Side-chain changes in a nanobody against a 2Fe-2S ferredoxin-type protein

The target is a 2Fe-2S ferredoxin-type domain-containing protein from Eubacteriales.

Target sequence: MLIECPANTRLQDYLLQNDIHILTACGGRGNCAKCVVRIIKGHATVNTMDQIWFSEEQLLAGYRLGCHVYAKEPLTVEIPN

Starting nanobody, numbered sequentially: EVQLLESGGGEVQPGGSLRLSCAASGFSVSTYIMSWYRQAPGKQREWVSTILPSGTLYYAESVKGRFTISRDNAKNTLYLQMSSLRAEDTAVYYCAARQKASSDNFEDFENIEEYWGQGTLVTVKP

Here is the predicted structure of the unmutated complex.
Amino acid sequence: MLIECPANTRLQDYLLQNDIHILTACGGRGNCAKCVVRIIKGHATVNTMDQIWFSEEQLLAGYRLGCHVYAKEPLTVEIPN
Amino acid sequence: EVQLLESGGGEVQPGGSLRLSCAASGFSVSTYIMSWYRQAPGKQREWVSTILPSGTLYYAESVKGRFTISRDNAKNTLYLQMSSLRAEDTAVYYCAARQKASSDNFEDFENIEEYWGQGTLVTVKP
Repeated sequence: MLIECPANTRLQDYLLQNDIHILTACGGRGNCAKCVVRIIKGHATVNTMDQIWFSEEQLLAGYRLGCHVYAKEPLTVEIPN
Repeated sequence: EVQLLESGGGEVQPGGSLRLSCAASGFSVSTYIMSWYRQAPGKQREWVSTILPSGTLYYAESVKGRFTISRDNAKNTLYLQMSSLRAEDTAVYYCAARQKASSDNFEDFENIEEYWGQGTLVTVKP
């Protein structure tokens, strides 16, 4: 499933506003692998937990922990079905 | 069977030092993402430090410059050297191990197994 997240928006908040729920076993703290998303278009910052969880190749492919994604610019995001 | 057994906890005065150990079996510590977490009474578990298979090190800001993560591949053991201990470091410390996903699909990330030790208590006296 692809979604368009507007600029200046926390991804998790936008998803909840649109009735889209991703699993967050750690309560949104980014300590688990249950909130994985993929950035298809746009730039999402790589956080420390992203660096721990994902290889450089996976980071370049756009994988992120969705609970930590902040859209400084519009993002196209793939979410697991 | 994967097992993680933490040891080295105890009581220490403020400013003191302790070394925690995590003896691993069922896998090699050199090939897994090895981490320390801690949980203080009444608080959520928080990440402390990680060593990657590559040897790259990560620390939470609250412990940078005071704690050092390391491993001994021959003994298959993870360590946390703690120094300049403060009252806020009082917690149960947990060793954790995870594999990295080997492919670029969501199913692989969802199926990664995470292993935890039983914890070792560190008490920094007031």

Each mutation's effect is inferred from a predicted complex, so structures and outcomes alike are computed, not measured.

The first mutant, R98F in CDR3, leaves computed binding about where it starts. Arginine and phenylalanine both lie against target W53, suggesting that this contact does not need a positive charge. The starting design remains the running best.

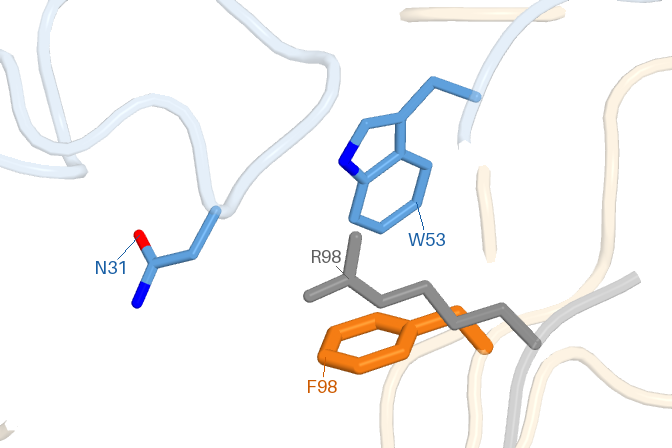
R98F near target N31 and W53, with the old side chain gray, the new one orange and target residues blue. Only one of the repeated predictions is pictured each time, with dashes for its possible hydrogen bonds; some don't hold up in repeat predictions, and the text doesn't count them.

With I33M+S103L, predicted affinity is lower. In CDR1, residue 33 trades a glancing contact with target I52 for packing against W53. In CDR3, residue 103 keeps its backbone hydrogen bond to target Q58, but binder D104 and F109 lose their packing against target Y63 and Q58, respectively. Either mutation could be responsible.

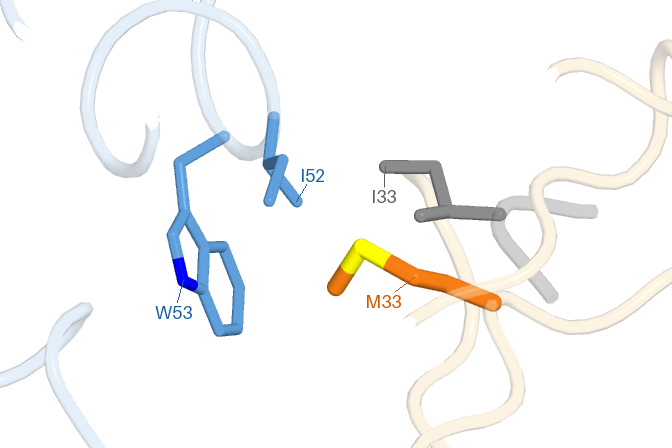
I33M beside target I52 and W53.

L52F+D104Y lowers computed binding. In the running best, L52 of CDR2 touches target I52, while D104 of CDR3 meets target Y63 through packing and a backbone hydrogen bond. The mutant cannot be placed reliably on the target, so contacts cannot tell us how either new ring behaves.

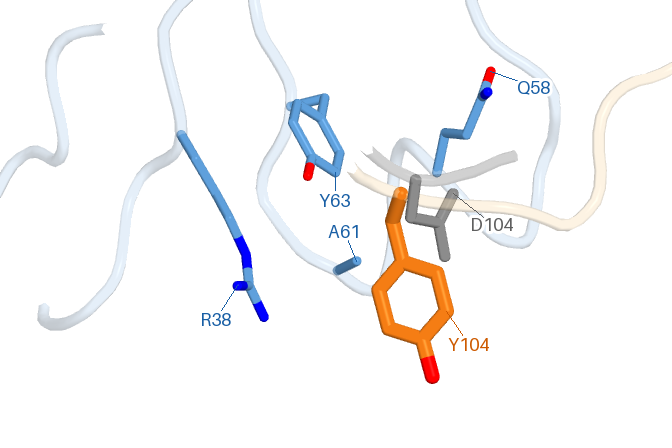
D104Y with target R38, Q58, A61 and Y63.

For I112Y in CDR3, predicted affinity is far lower. The isoleucine has no consistent target contact at this stage, and the mutant's binding geometry is uncertain. A bulky tyrosine might crowd the interface or disturb the loop, but that is conjecture.

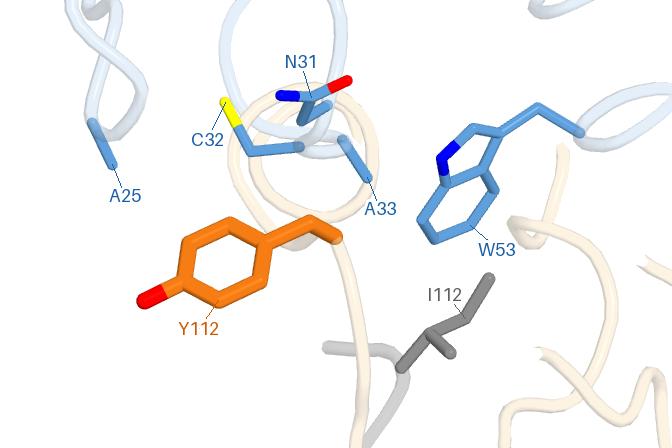
I112Y laid onto the earlier design's pose, with target A25, N31, C32, A33 and W53.

R98S+A101T, both in CDR3, sends computed binding down. Beforehand, binder R98 rests on target W53 and the backbone of binder A101 hydrogen-bonds to target Q58. Serine may be too short to cover the tryptophan, but with two mutations and no dependable model of the complex, the cause stays open.

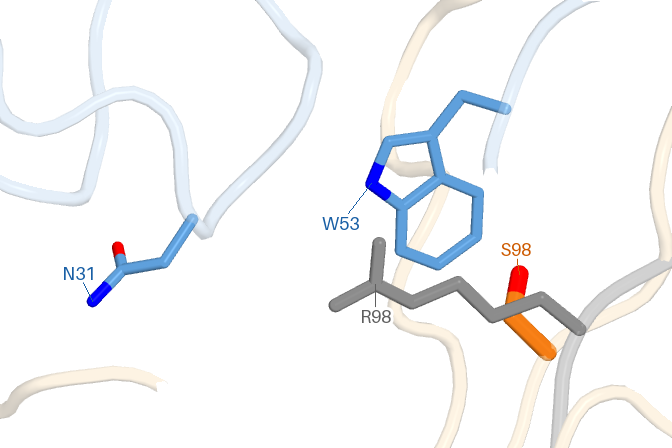
R98S near target N31 and W53.

With D104F, computed binding goes up. Residue 104 keeps its packing and backbone hydrogen bond with target Y63, and the ring now also reaches E57, Q58 and A61 on a target helix. Phenylalanine probably covers their nonpolar atoms better than a short, charged aspartate can. Elsewhere, binder framework Y37 gains packing and a hydrogen bond with target N31, and binder E114 meets target C32. This mutant becomes the running best.

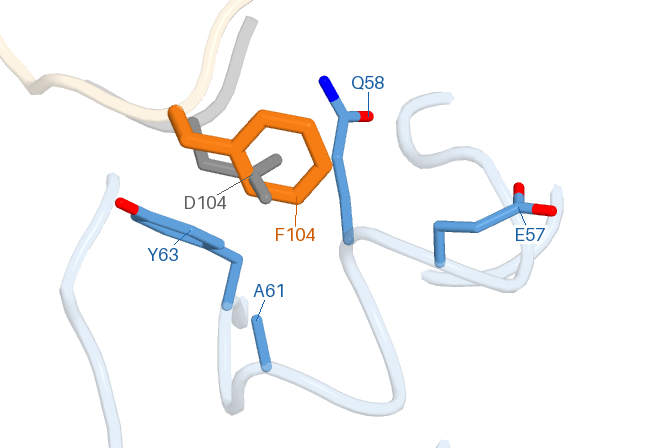
D104F with target E57, Q58, A61 and Y63.

E110L in CDR3 makes no clear difference to predicted affinity. The backbone hydrogen bond to target K34 persists, while packing shifts from target L23 to K34, V36 and P80. A plausible new hydrophobic contact need not bring a net gain, and the mutation is not kept here.

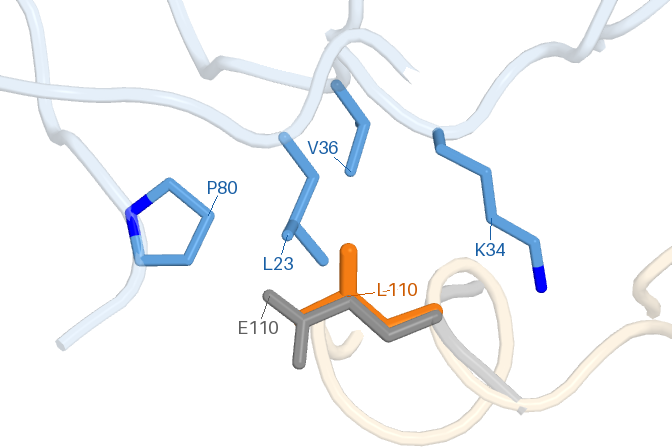
E110L among target L23, K34, V36 and P80.

After K100R, also in CDR3, computed binding is essentially unchanged. The lysine has no stable partner, whereas arginine hydrogen-bonds to the backbone of target Q51 and I52 and lies along W53, F54 and S55. Binder E114 loses target C32. The cost of ordering and desolvating arginine may offset its new contacts, and the running best stands.

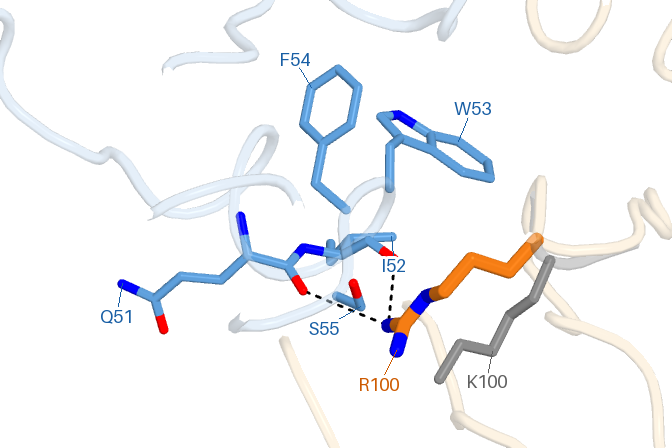
K100R alongside target Q51, I52, W53, F54 and S55.

S103G gives a higher predicted affinity. The backbone hydrogen bond to target Q58 remains, while binder F104 and E114 stop packing against target Y63 and C32, respectively. These contacts do not explain the gain; perhaps glycine lets the loop turn with less strain. The running best now carries S103G+D104F.

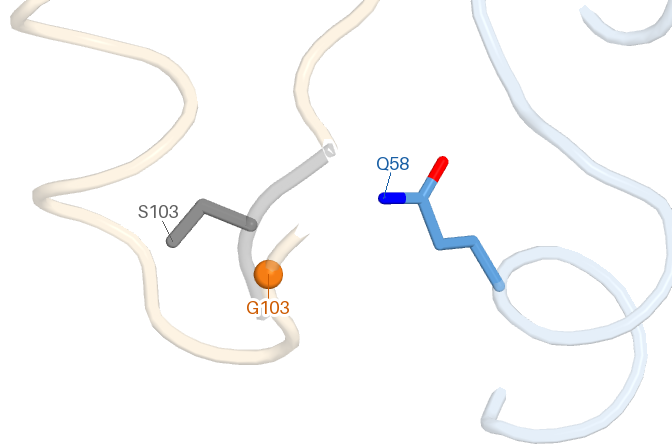
S103G next to target Q58.

On this background, E110L leaves computed binding level. Glutamate only grazes target P80, whereas leucine sits against K34, V36 and P80 and makes a backbone hydrogen bond to K34. Binder E114 also regains target C32. The added contacts bring no evident benefit, so the running best keeps its glutamate.

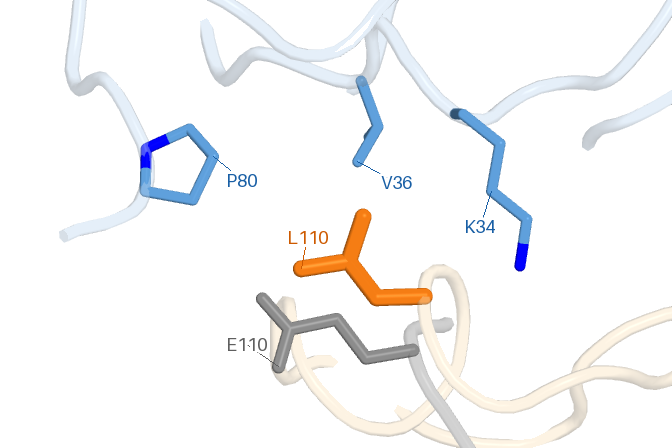
E110L with target K34, V36 and P80.

With Y58V in CDR2, computed binding falls sharply. Tyrosine spans T48, Q51 and I52 on a target helix, but valine reaches only I52. Hydrophobic character alone seems insufficient here: the site appears to need the reach and broad face of the ring.

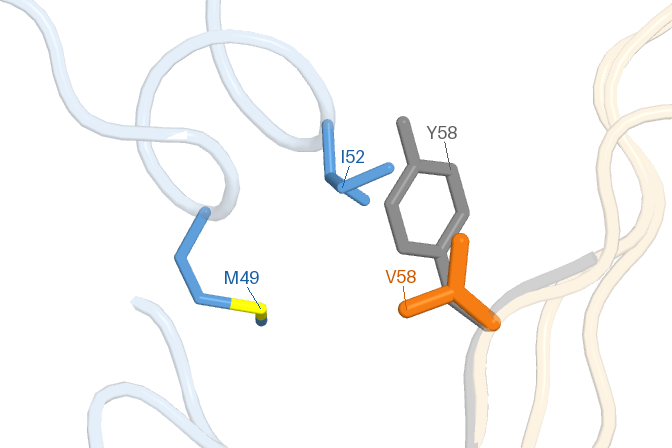
Y58V near target M49 and I52, with the old binder laid onto the new pose.

R98F+K100R has about the same predicted affinity as the running best. Residue 98 stays on target W53. Residue 100, which as lysine now touches target F54, adds W53, S55 and hydrogen bonds to the backbone of Q51 and I52. Once more the arginine's extra contacts come without a gain, and the pair is set aside.

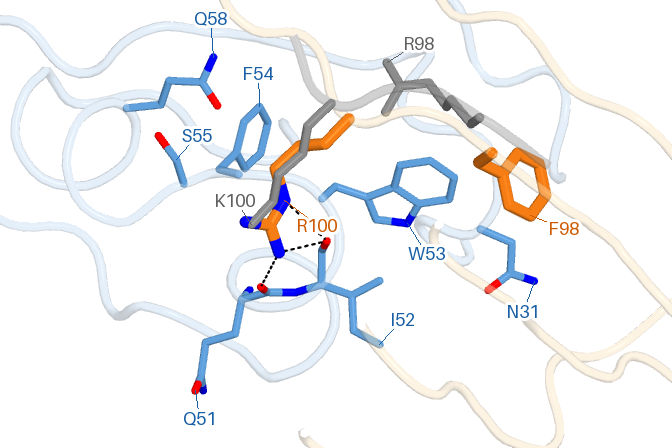
R98F+K100R with target N31, Q51 through S55, and Q58.

With R98F+E110L, predicted affinity is higher. Binder F98 covers target G30 and N31 as well as W53, and binder L110 settles against target K34. Binder Y37 gains packing with target G28, binder Y58 a hydrogen bond to target Q51, and binder F104 renewed packing with target Y63. Neither mutation helps when tried singly, so the two nonpolar side chains may cooperate in seating CDR3 against the target loop. Both join the running best.

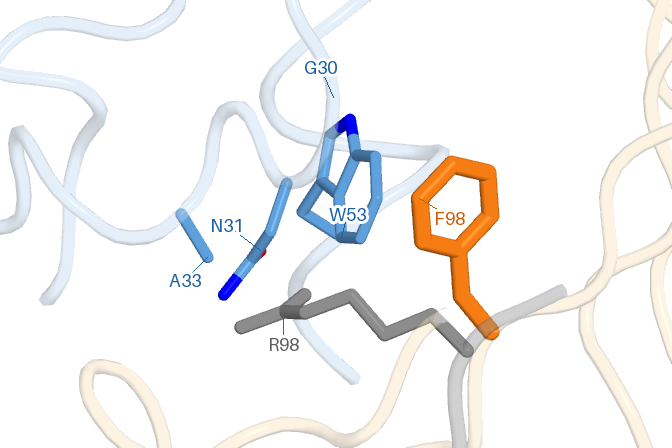
R98F with target G30, N31, A33 and W53.

F109T in CDR3 drives computed binding far down. Phenylalanine fills a largely hydrophobic patch of target A33, V36, F54, Q58 and Y63, and its backbone hydrogen-bonds to N31. Threonine retains only V36, F54 and Y63. Binder Y37, F98 and I112 also lose contacts with the target loop at G28 and N31, and new contacts between binder K100 and target W53 do not compensate. The ring probably anchors its neighbours too.

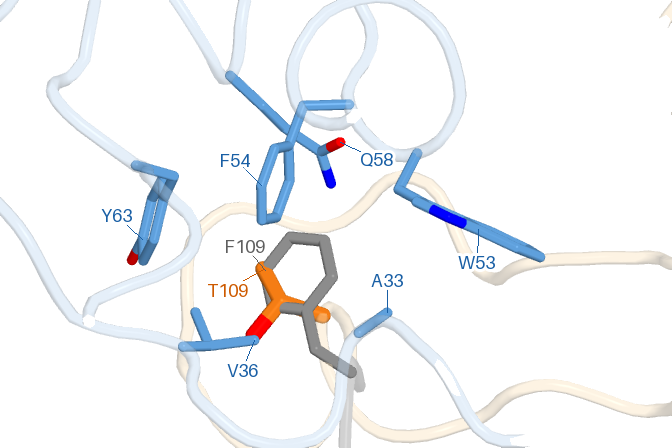
F109T among target A33, V36, W53, F54, Q58 and Y63.

Predicted affinity for F109L is lower than for the running best. Leucine keeps the same partners as threonine and likewise gives up target N31, A33 and Q58, although binder E114 gains a salt bridge to target K34. The smaller penalty suggests that nonpolar bulk partly substitutes for the ring.

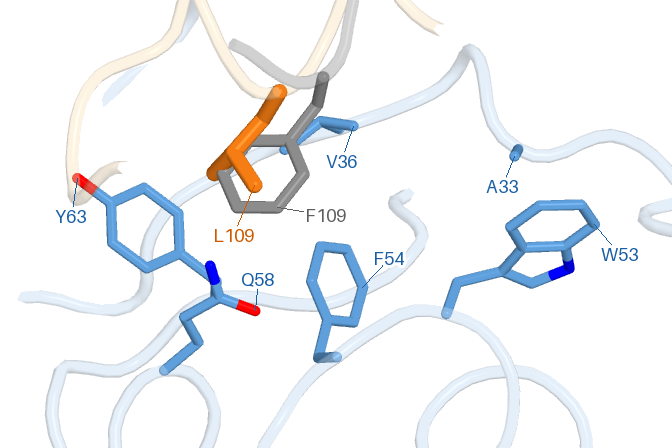
F109L among target A33, V36, W53, F54, Q58 and Y63.

N105L in CDR3 brings computed binding down. Both side chains merely brush target Y63, so the effect is probably indirect, through loop shape. Binder L110 gains contacts with target K34 and V36, but binder F98 loses target N31, and binder F109 loses both its hydrogen bond to N31 and its packing against A33.

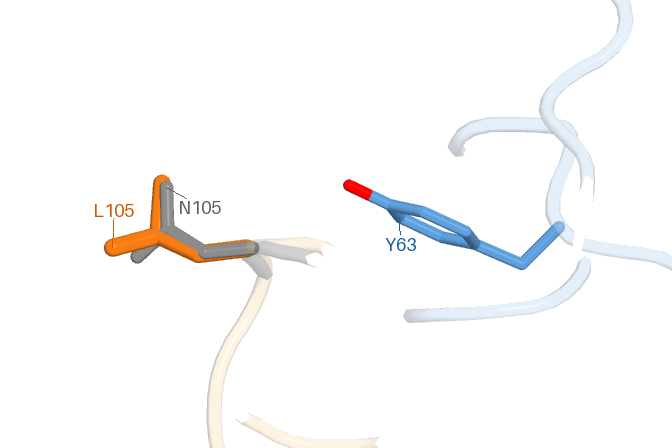
N105L beside target Y63.

I112V yields a lower predicted affinity. By now the isoleucine lies against target N31 and W53, while the shorter valine only skims K34. Binder F109 also loses target N31 and A33, despite some new contacts nearby. Together with the tyrosine result on the starting design, this suggests a narrow size tolerance at position 112.

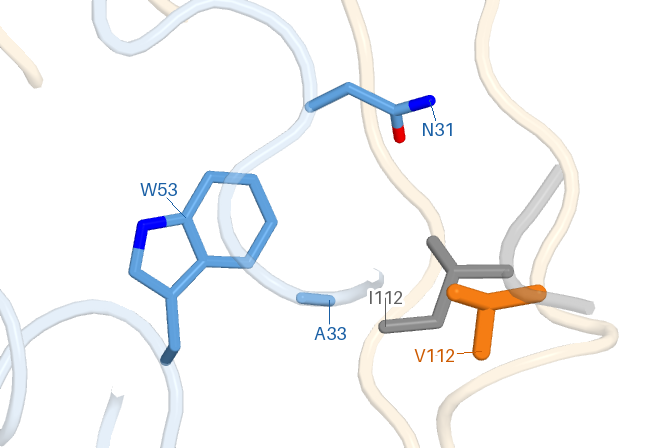
I112V with target N31, A33 and W53.

Under F98N, computed binding goes down. Asparagine still meets target W53 but no longer G30 or N31, and binder Y37, F109 and I112 lose contacts with that same target loop. A small polar side chain seems less able than phenylalanine to bridge the tryptophan and the loop.

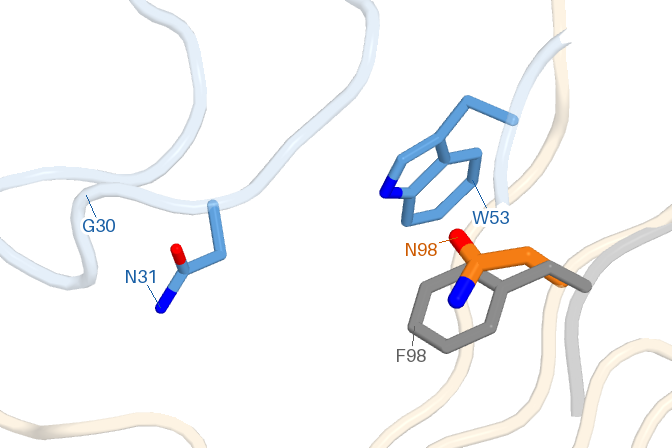
F98N near target G30, N31 and W53.

The overall best design carries R98F+S103G+D104F+E110L. Its predicted affinity is far higher than that of the starting nanobody, and its interface is modelled with confidence.

Final sequence: EVQLLESGGGEVQPGGSLRLSCAASGFSVSTYIMSWYRQAPGKQREWVSTILPSGTLYYAESVKGRFTISRDNAKNTLYLQMSSLRAEDTAVYYCAAFQKASGFNFEDFLNIEEYWGQGTLVTVKP

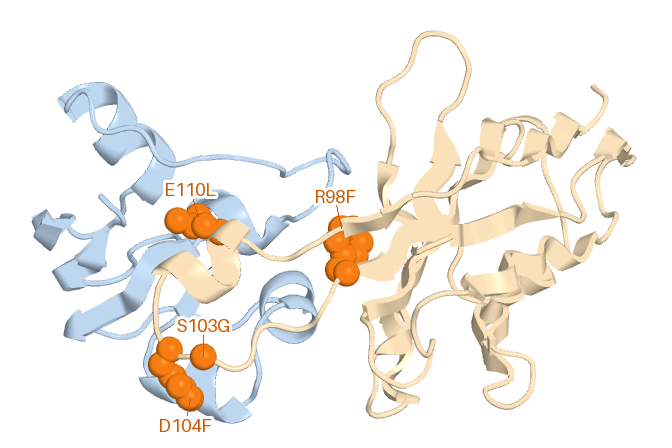
The final complex, with the target pale blue, the binder pale orange and side chains that differ from the start as orange spheres.

The predictions favor a binder that presents several aromatic rings from CDR3. Binder F109 fills the patch around target V36, F54 and Y63, binder F104 covers the target helix at E57, Q58 and A61, and binder F98, paired with L110, links target W53 to G30 and N31. Binder F106 lies broadly across the target strands around V37 and I79, though no mutant tests it. The target helix around I52 is held by binder W47, T50, L52 and Y58, with tyrosine strongly preferred to valine at 58.

Around these anchors, the predictions favor glycine at binder position 103, asparagine at 105 and isoleucine at 112. They argue against replacing the rings at 58, 98 or 109 with smaller side chains, and against either tyrosine or valine at 112. Extra contacts alone, such as those of arginine at 100, are no assurance of higher predicted affinity.